Side-chain changes in a nanobody against a TlpA family reductase

The binder covers a surface made mostly of loops, with some helix and a little strand, on a bacterial TlpA family protein disulfide reductase. This surface includes an exposed tryptophan, the neighbouring cysteine-proline-proline stretch, some aliphatic side chains and a pair of arginines. All structures and binding effects here are model predictions, and experiments might show something different.

Target sequence: MNNRIYKSLSIALVLILTNFLNIQGVSAAQTLTEVKGKPAAVNFKLEDQEGKFIQLTDYKGKVVIVNFWATWCPPCRKEMPSMQRAWEKLQKEDIVMLAINIGEDSDAIFTFTAEYPVDFPLLMDKTSSVSREWHVRGLPSTYVIDPQGRIIYQAIGGREWDAPEILEKIRKLKK

Starting nanobody (VHH) sequence: QVQLQESGGGLVQPGGSLRLSCAASGTTISPLIMGWYRQAPGKERELVASILIGGFAFYAESVEGRFTISRDNVKNTLYLQMNSLKPEDTAMYYCRDFDTNSWGQGTQVTVSS

Computed backbone of the complex, before any changes:
Amino acid sequence: MNNRIYKSLSIALVLILTNFLNIQGVSAAQTLTEVKGKPAAVNFKLEDQEGKFIQLTDYKGKVVIVNFWATWCPPCRKEMPSMQRAWEKLQKEDIVMLAINIGEDSDAIFTFTAEYPVDFPLLMDKTSSVSREWHVRGLPSTYVIDPQGRIIYQAIGGREWDAPEILEKIRKLKK
Amino acid sequence: QVQLQESGGGLVQPGGSLRLSCAASGTTISPLIMGWYRQAPGKERELVASILIGGFAFYAESVEGRFTISRDNVKNTLYLQMNSLKPEDTAMYYCRDFDTNSWGQGTQVTVSS
């Protein structure tokens, strides 16, 4: 009689362990989406808030993070502190971060930075022409570009950009 | 030259509904972002809602859950469904095309008993 009870408990324990392992199979790989075809990123030439022109093609040979955002976009605002923390790590590794504001002027962006201080370049796409050419369909939209100028990853919606899983994926593109 | 024409404003009682429309002409290109702004007496113009060409929409906190922005990219028309209207929603409502920084003439919404 006791051997049947132990046999049943042992089977139930194995089933619990296998289900637990299956549940833990869900990974952070869903934080960035691989872009199929790895298309070439379209160049842009945009001003930062100091009137300096910045072009994407000036960063050939480097990993570039290109973010599209607006001050009135709540998930854009929510992710900005993590973007700053990621920037503080990644700039030391010769990785570039550029944030392209859609359709706003320097006064709106200046007001935003008083609340959300960031040190990476904020570029102004005042007519939305670059954002349209990049097929931005949601906000925030972020693209990770390899040293050959190809779009490798994208993220639609906010992220914790200094998460180790995200930083690892970005760093691997340096090669 | 893009031209925007709003319609659908009017006088309504608190708790009522209105639907605003904004027809764009002078272009066949759908803007990346369109939006509704409003300006109440004695206040600055404020963004009420915005929508990207892909359908992503954002709302001011004061109208979230009550207003719905939508767009028809084929007709190049922007809509604002306004439900559960409050006296505080009384304002001139403006349509904006963000690509060209074009504005309509506005349509008045008045919510009063």
């Amino acid at each position: 009689m006791n051997n049947r009870i132990y046999k049943s408990l042992s089977i139930a324990l194995v089933l619990i362990l296998t289900n637990f392992l299956n549940i833990q199979g869900v990974s952070a790989a869903q934080t960035l989406t691989e872009v199929k075809g790895k298309p070439a990123a379209v160049n842009f030439k945009l001003e930062d808030q100091e009137g300096k022109f910045i072009q994407l093609t000036d960063y050939k040979g480097k990993v570039v993070i290109v973010n599209f955002w607006a001050t009135w976009c709540p998930p854009c605002r929510k992710e900005m502190p993590s973007m700053q923390r990621a920037w503080e790590k990644l700039q030391k590794e010769d990785i570039v971060m550029l944030a392209i504001n859609i359709g706003e002027d320097s006064d709106a962006i200046f007001t935003f930075t008083a609340e959300y201080p960031v040190d990476f370049p904020l570029l102004m796409d005042k007519t939305s022409s670059v954002s349209r050419e990049w097929h931005v369909r949601g906000l925030p939209s972020t693209y990770v570009i390899d040293p050959q100028g190809r779009i490798i990853y994208q993220a639609i919606g906010g992220r914790e950009w200094d998460a180790p899983e995200i930083l690892e994926k970005i760093r691997k593109l340096k090669k | 030259q893009v031209q925007l024409q709003e319609s659908g404003g009017g006088l309504v009682q608190p708790g009522g509904s209105l639907r605003l429309s904004c027809a764009a002409s002078g272009t066949t290109i759908s803007p990346l972002i369109m939006g509704w702004y409003r300006q109440a007496p004695g206040k600055e113009r404020e963004l009420v809602a915005s929508i990207l060409i892909g359908g992503f929409a954002f709302y001011a906190e004061s109208v979230e859950g009550r207003f719905t922005i939508s767009r028809d990219n084929v007709k190049n028309t922007l809509y604002l469904q306004m439900n559960s209207l409050k006296p505080e929603d009384t304002a001139m409502y403006y349509c904006r095309d963000f690509d060209t920084n074009s504005w309509g003439q506005g349509t008045q919404v008045t919510v009063s008993s």

Residues are numbered sequentially along each chain, not by an antibody scheme. Each trial mutates the current lead, meaning the best design so far, which at first is the starting nanobody.

Trial 1. L52H changes a CDR2 leucine that lies against the target's R137, G138 and L139 loop. The predicted effect on binding is strongly negative, and the lead is unchanged. No reliable bound pose emerges, so there are no new contacts to read. A flat, polar ring may be a poor substitute for a branched hydrocarbon against this loop.

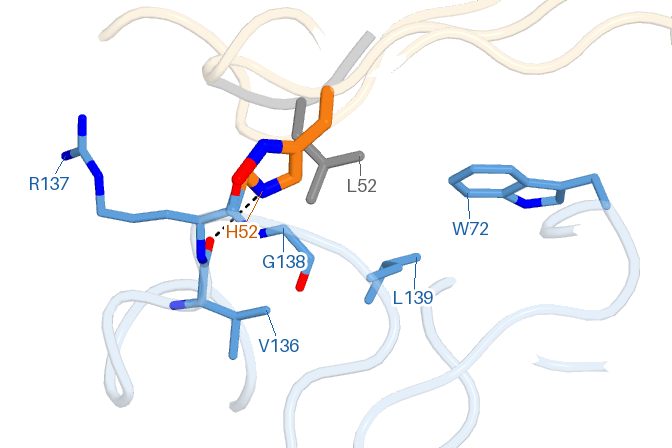
L52H beside target W72 and V136 to L139, with the old side chain gray, the new one orange and target residues blue. Only one of the repeated predictions is pictured each time, with dashes for its possible hydrogen bonds; some don't hold up in repeat predictions, and the text doesn't count them.

Trial 2. R96S shortens a CDR3 arginine that only grazes target G103. With R96S, the binder likely ranks below the current lead, so arginine stays. The serine makes no lasting contact with the target. So faint an original contact hardly explains the loss; the arginine may help to shape CDR3.

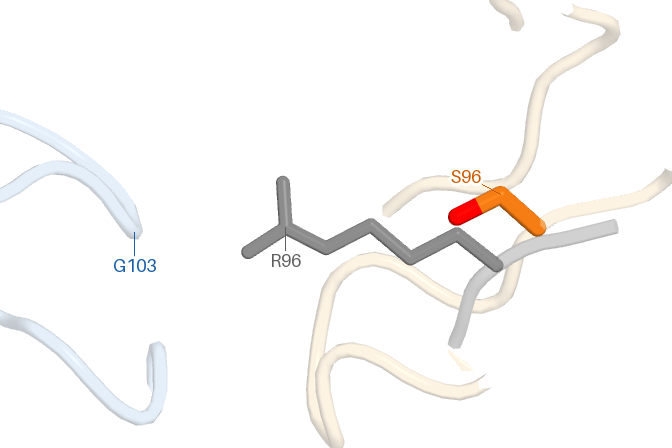
R96S with target G103.

Trial 3. L32F alters a CDR1 leucine that nestles among target I102, S128, S131 and R132. Carrying L32F, the binder is predicted to bind better, and it becomes the current lead. The phenylalanine keeps these neighbours and also reaches target V136, which suggests that it fills nonpolar space the leucine leaves empty. Elsewhere, binder D99 gains a hydrogen bond to target S128, while binder F58 loses touch with target P74.

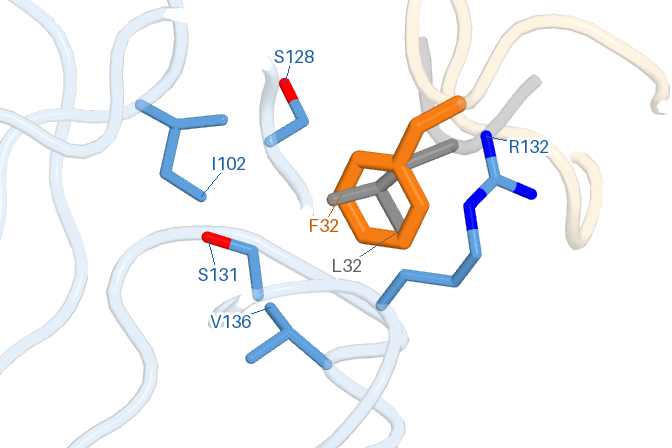
L32F among target I102, S128, S131, R132 and V136.

Trial 4. F98L replaces a CDR3 phenylalanine that rests on target W72. The mutation yields a binder expected to grip the target far less firmly than the current lead, and it is dropped. Leucine still touches W72, although binder F56 loses contact with target R137. Touching the tryptophan is apparently not enough: a broad aromatic ring probably fits against it better than a branched chain does.

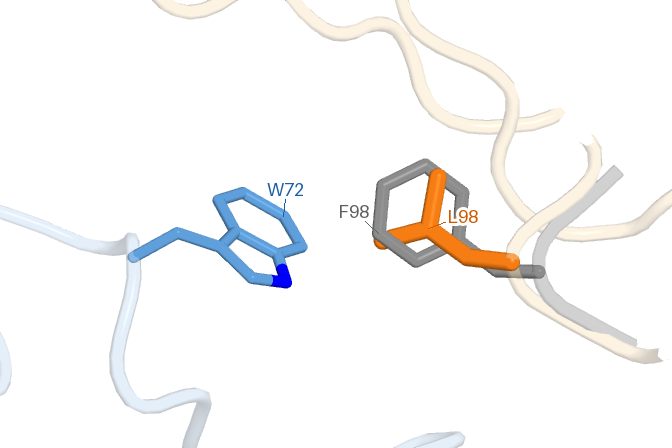
F98L with target W72.

Trial 5. F32W enlarges the CDR1 ring that sits against target I102, S128, S131, R132 and V136. The computed effect on binding is strongly negative, so F32 remains. The variant has no trustworthy pose on the target. Taken together, leucine, phenylalanine and tryptophan suggest a hollow of limited size, which a single ring fills and a fused double ring overfills.

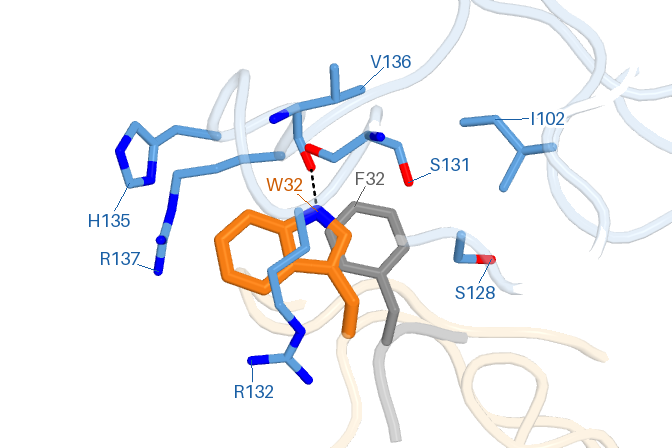
F32W among target I102, S128, S131, R132 and H135 to R137.

Trial 6. S50R swaps a small CDR2 serine, in contact with target W72, for a long cation. With S50R, the binder is predicted to rank far below the current lead, which keeps its serine. The modelled complex is too uncertain to interpret. Binder I33, L47, F58 and F98 also gather around W72, so there is probably little room for arginine or for water to solvate its charge.

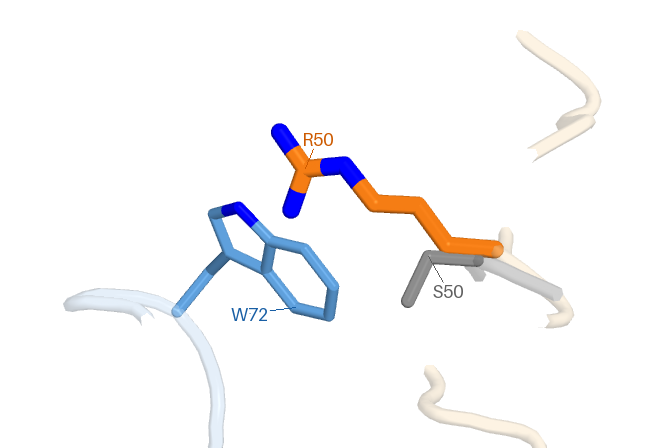
S50R with target W72.

Trial 7. L52F puts a nonpolar ring in place of the CDR2 leucine on target R137, G138 and L139. Carrying L52F, the binder is expected to bind worse than the current lead and is set aside. The ring keeps those contacts and adds target V136, but binder I33 loses target I102 and binder D99 loses its hydrogen bond to target S128. The extra bulk seems to shift the binder, so a local gain is paid for elsewhere.

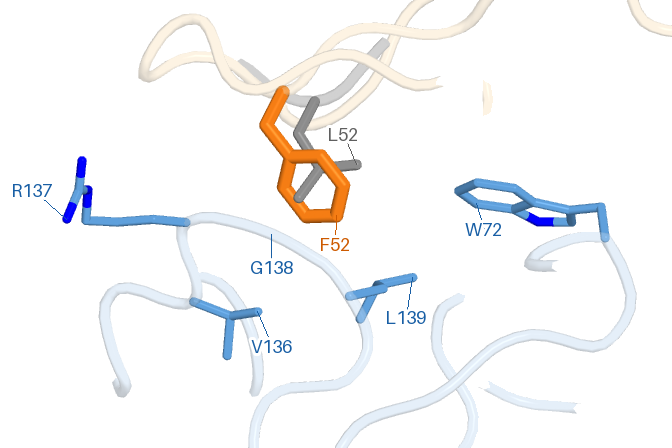
L52F beside target W72 and V136 to L139.

Trial 8. S30W changes a CDR1 serine whose backbone forms a hydrogen bond with target R132. This yields a binder predicted to hold the target less firmly than the current lead, so S30 stays. The backbone bond survives, and the large ring finds no partner on the target. The contacts do not account for the decline, though the tryptophan might disturb the loop's shape.

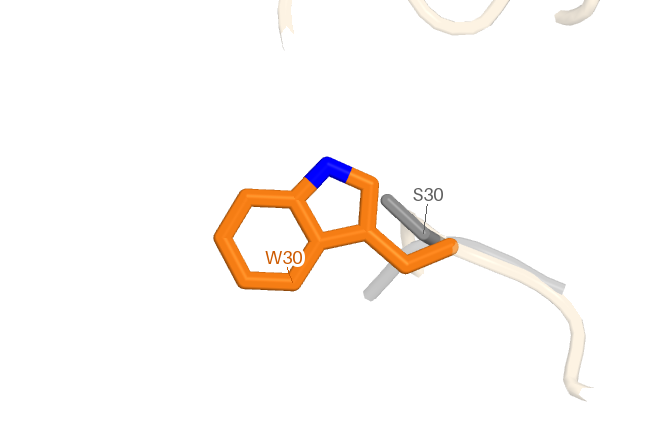
S30W, with the old binder laid onto the new pose and no target residue near enough to draw.

Trial 9. F58M replaces a CDR2 phenylalanine that covers target W72, C73, P75 and L139. The modelled effect on binding is neutral, and the lead keeps F58. Methionine lies along target W72, C73, P74 and P75, while binder F56 takes over the contact with L139. A flexible nonpolar chain appears to cover this patch about as well as a ring.

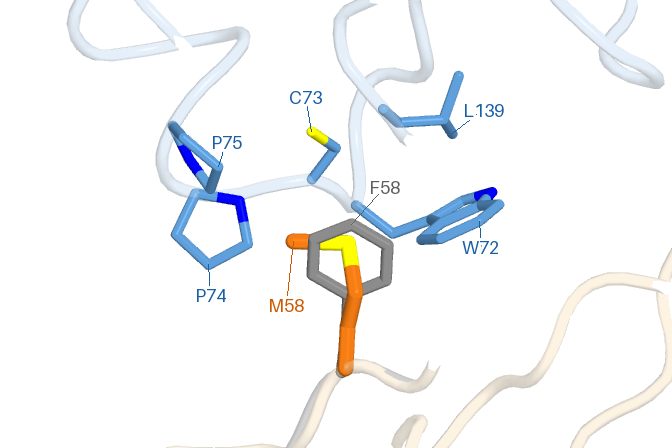
F58M against target W72 to P75 and L139.

Trial 10. L52W brings the largest aromatic side chain to the CDR2 leucine's place on target R137, G138 and L139. With L52W, the binder likely ranks far below the current lead, and leucine is kept. No dependable pose is found. All the rings tried here are predicted to weaken binding, which points to a space shaped for a compact aliphatic group. Histidine's polarity may explain why it fares worse than phenylalanine.

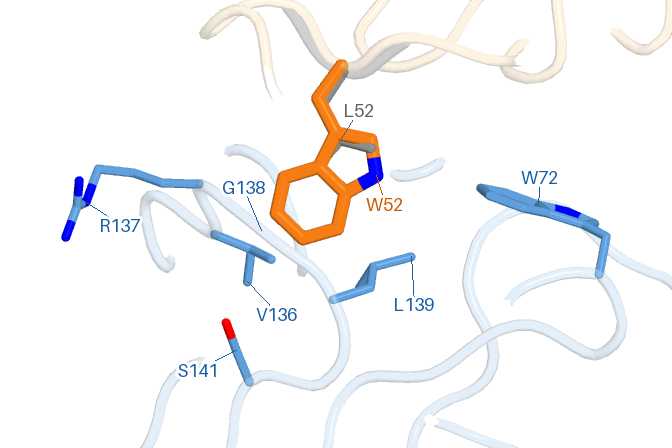
L52W laid onto the earlier design's pose, near target W72, V136 to L139 and S141.

Trial 11. G54A adds a methyl group to a CDR2 glycine that has no stable contact with the target. Carrying G54A, the binder is computed to bind better and takes over as the current lead. Alanine now rests against target R137, while binder L52 and F56 let go of that residue. The methyl may suit the hydrocarbon part of the arginine, and replacing glycine may also steady the loop.

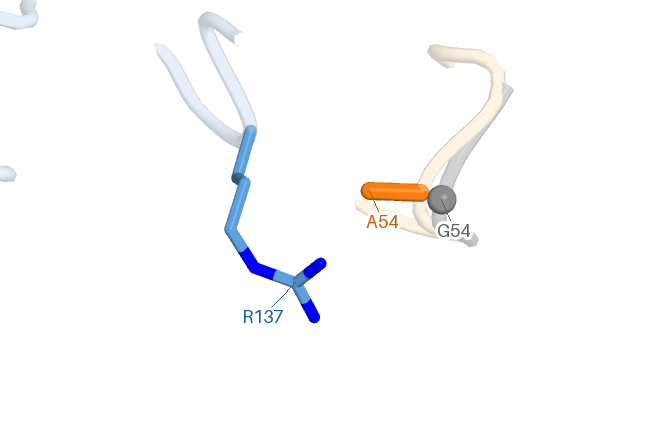
G54A with target R137.

Trial 12. F56Q trades a CDR2 phenylalanine, now touching just target G138, for a polar amide. The resulting binder is predicted to grip the target more firmly and becomes the current lead. Glutamine stays against G138 and adds a hydrogen bond to the backbone of target L139. The likely advantage is that it satisfies a main-chain polar group, which a phenyl ring cannot do.

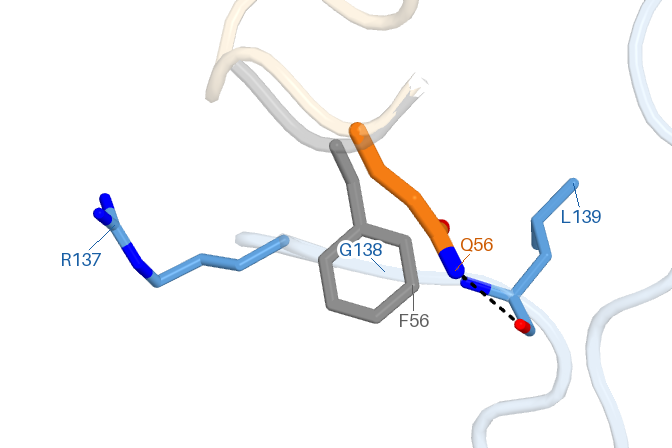
F56Q beside target R137, G138 and L139.

Trial 13. I33A trims a CDR1 isoleucine that spans target W72 and I102. The predicted effect on binding is negative, and isoleucine is retained. Alanine touches W72 but no longer reaches I102, and binder F58 loses target L139. The shorter side chain probably leaves a gap between these hydrophobic target residues.

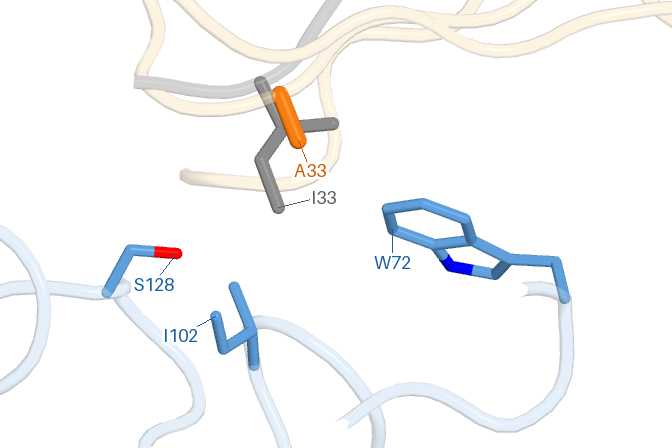
I33A with target W72, I102 and S128.

Trial 14. I33L moves the branch point of the same isoleucine between target W72 and I102. With I33L, the binder likely ranks alongside the current lead, which remains in place. Leucine reaches both residues. Binder F98 trades target W72 for G103, binder L52 loses target L139, and binder D99 loses its bond to target S128. Given the alanine result, enough nonpolar bulk seems to matter more at position 33 than exact branching.

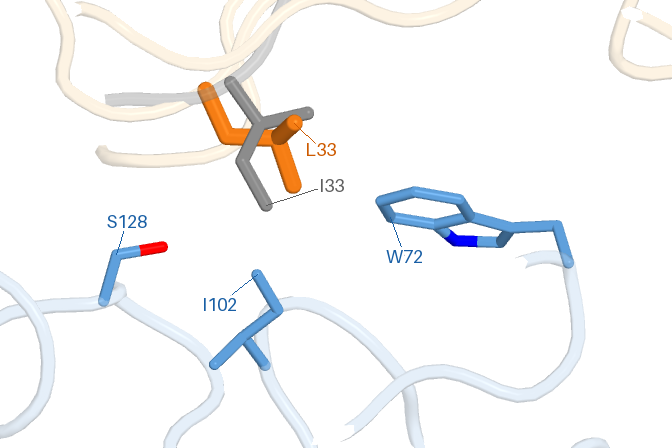
I33L with target W72, I102 and S128.

Trial 15. P31R replaces a CDR1 proline that just brushes target R132. Carrying P31R, the binder is expected to bind worse than the current lead, so proline stays. The arginine finds no steady partner. Binder S30 loses its backbone bond to R132, and binder F32 slips off target I102 and S128. New contacts form from binder I53 to target R137 and binder F98 to target I102, and binder R96 bonds to the backbone of target G103, but these evidently do not compensate. The proline probably holds CDR1 in register.

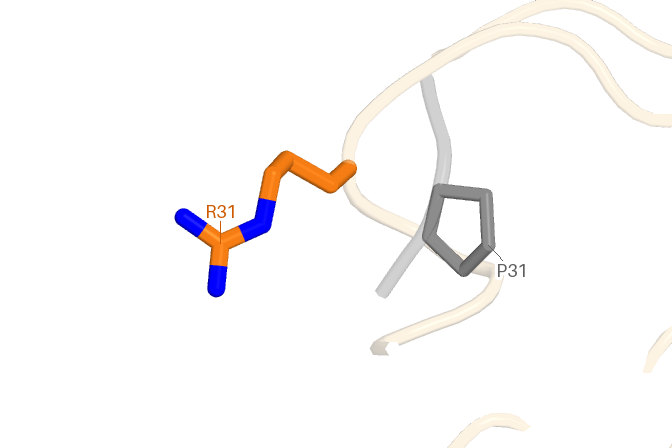
P31R, with the old binder laid onto the new pose and no target residue close enough to show.

Trial 16. A54D places a negative charge where the CDR2 alanine meets target R137. It yields a binder predicted to grip less firmly than the current lead, and alanine is kept. The aspartate does touch R137 and forms a salt bridge with it, so the contacts alone do not explain the loss. The ion pair may not repay the cost of stripping water from both charges, a cost that a methyl group largely avoids.

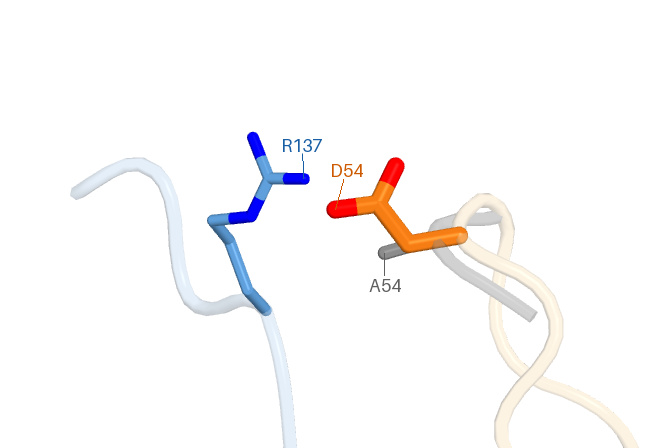
A54D with target R137.

Trial 17. L52I substitutes an isomer for the CDR2 leucine, which in the current lead touches target W72, G138 and L139. The computed effect on binding is neutral, and the lead keeps leucine. Isoleucine holds on to G138 and exchanges the other partners for target R137. Set against the ring substitutions, this suggests that position 52 needs an aliphatic side chain of about this size.

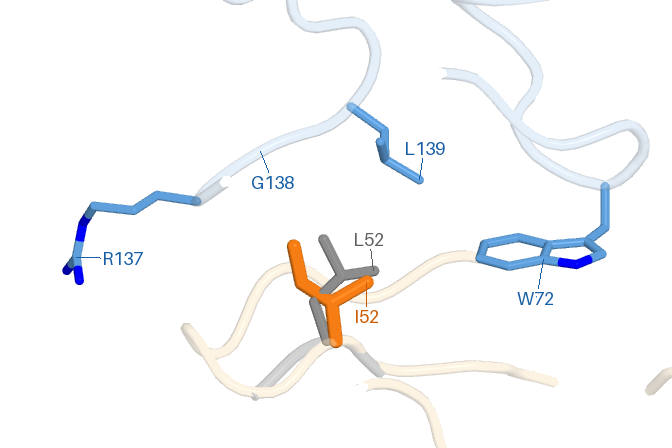
L52I beside target W72, R137, G138 and L139.

Trial 18. I53V shortens a CDR2 isoleucine that makes only glancing contact with target R132. With I53V, the binder is predicted to rank level with the current lead, and the mutation is not carried forward. Valine has no persistent contact with the target, so the lost touch probably contributes little.

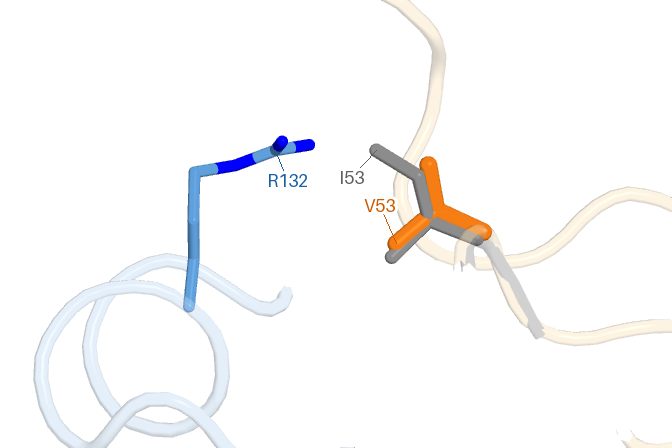
I53V with target R132.

The best design overall is the one from trial 12, carrying L32F/G54A/F56Q. It is predicted to bind far better than the starting nanobody, and its interface is modelled with confidence.

Final sequence: QVQLQESGGGLVQPGGSLRLSCAASGTTISPFIMGWYRQAPGKERELVASILIAGQAFYAESVEGRFTISRDNVKNTLYLQMNSLKPEDTAMYYCRDFDTNSWGQGTQVTVSS

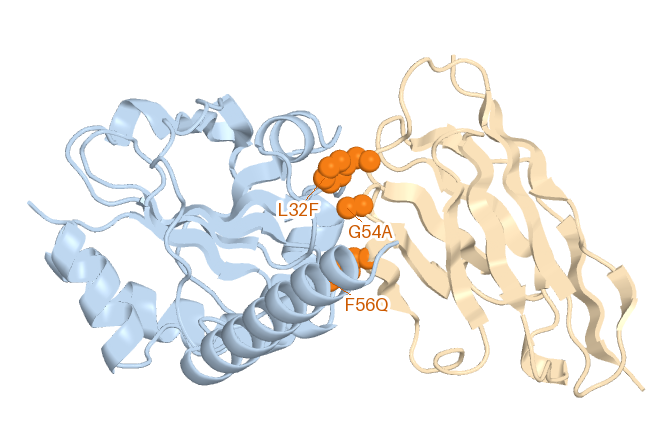
The final complex, with the target pale blue, the binder pale orange and the side chains that differ from the start as orange spheres.

For this target, the predictions favor close nonpolar packing around its W72, which binder I33, L47, S50, L52, F58 and F98 surround. They favor an aromatic ring at binder position 98, a small residue at 50, and leucine or isoleucine at 33 and 52. Position 58, over the target's C73 to P75 stretch, takes phenylalanine or methionine. The hollow lined by target I102, S128, S131, R132 and V136 is best filled by phenylalanine at binder position 32.

Along the target's R137 to L139 loop, the predictions favor alanine at binder position 54 and a glutamine at 56 that can bond to the backbone. Target R132 pairs with binder D99 and the backbone of binder S30, and D99 also bonds to target S128, although D99 itself is untested. Binder P31 and R96 are worth keeping despite their faint contacts.

The computed results argue against rings at binder position 52, tryptophan at 30 or 32, arginine at 31 or 50, and smaller side chains at 33 or 98. They also argue against aspartate at 54, where a salt bridge comes with weaker predicted binding than a small, neutral methyl group gives.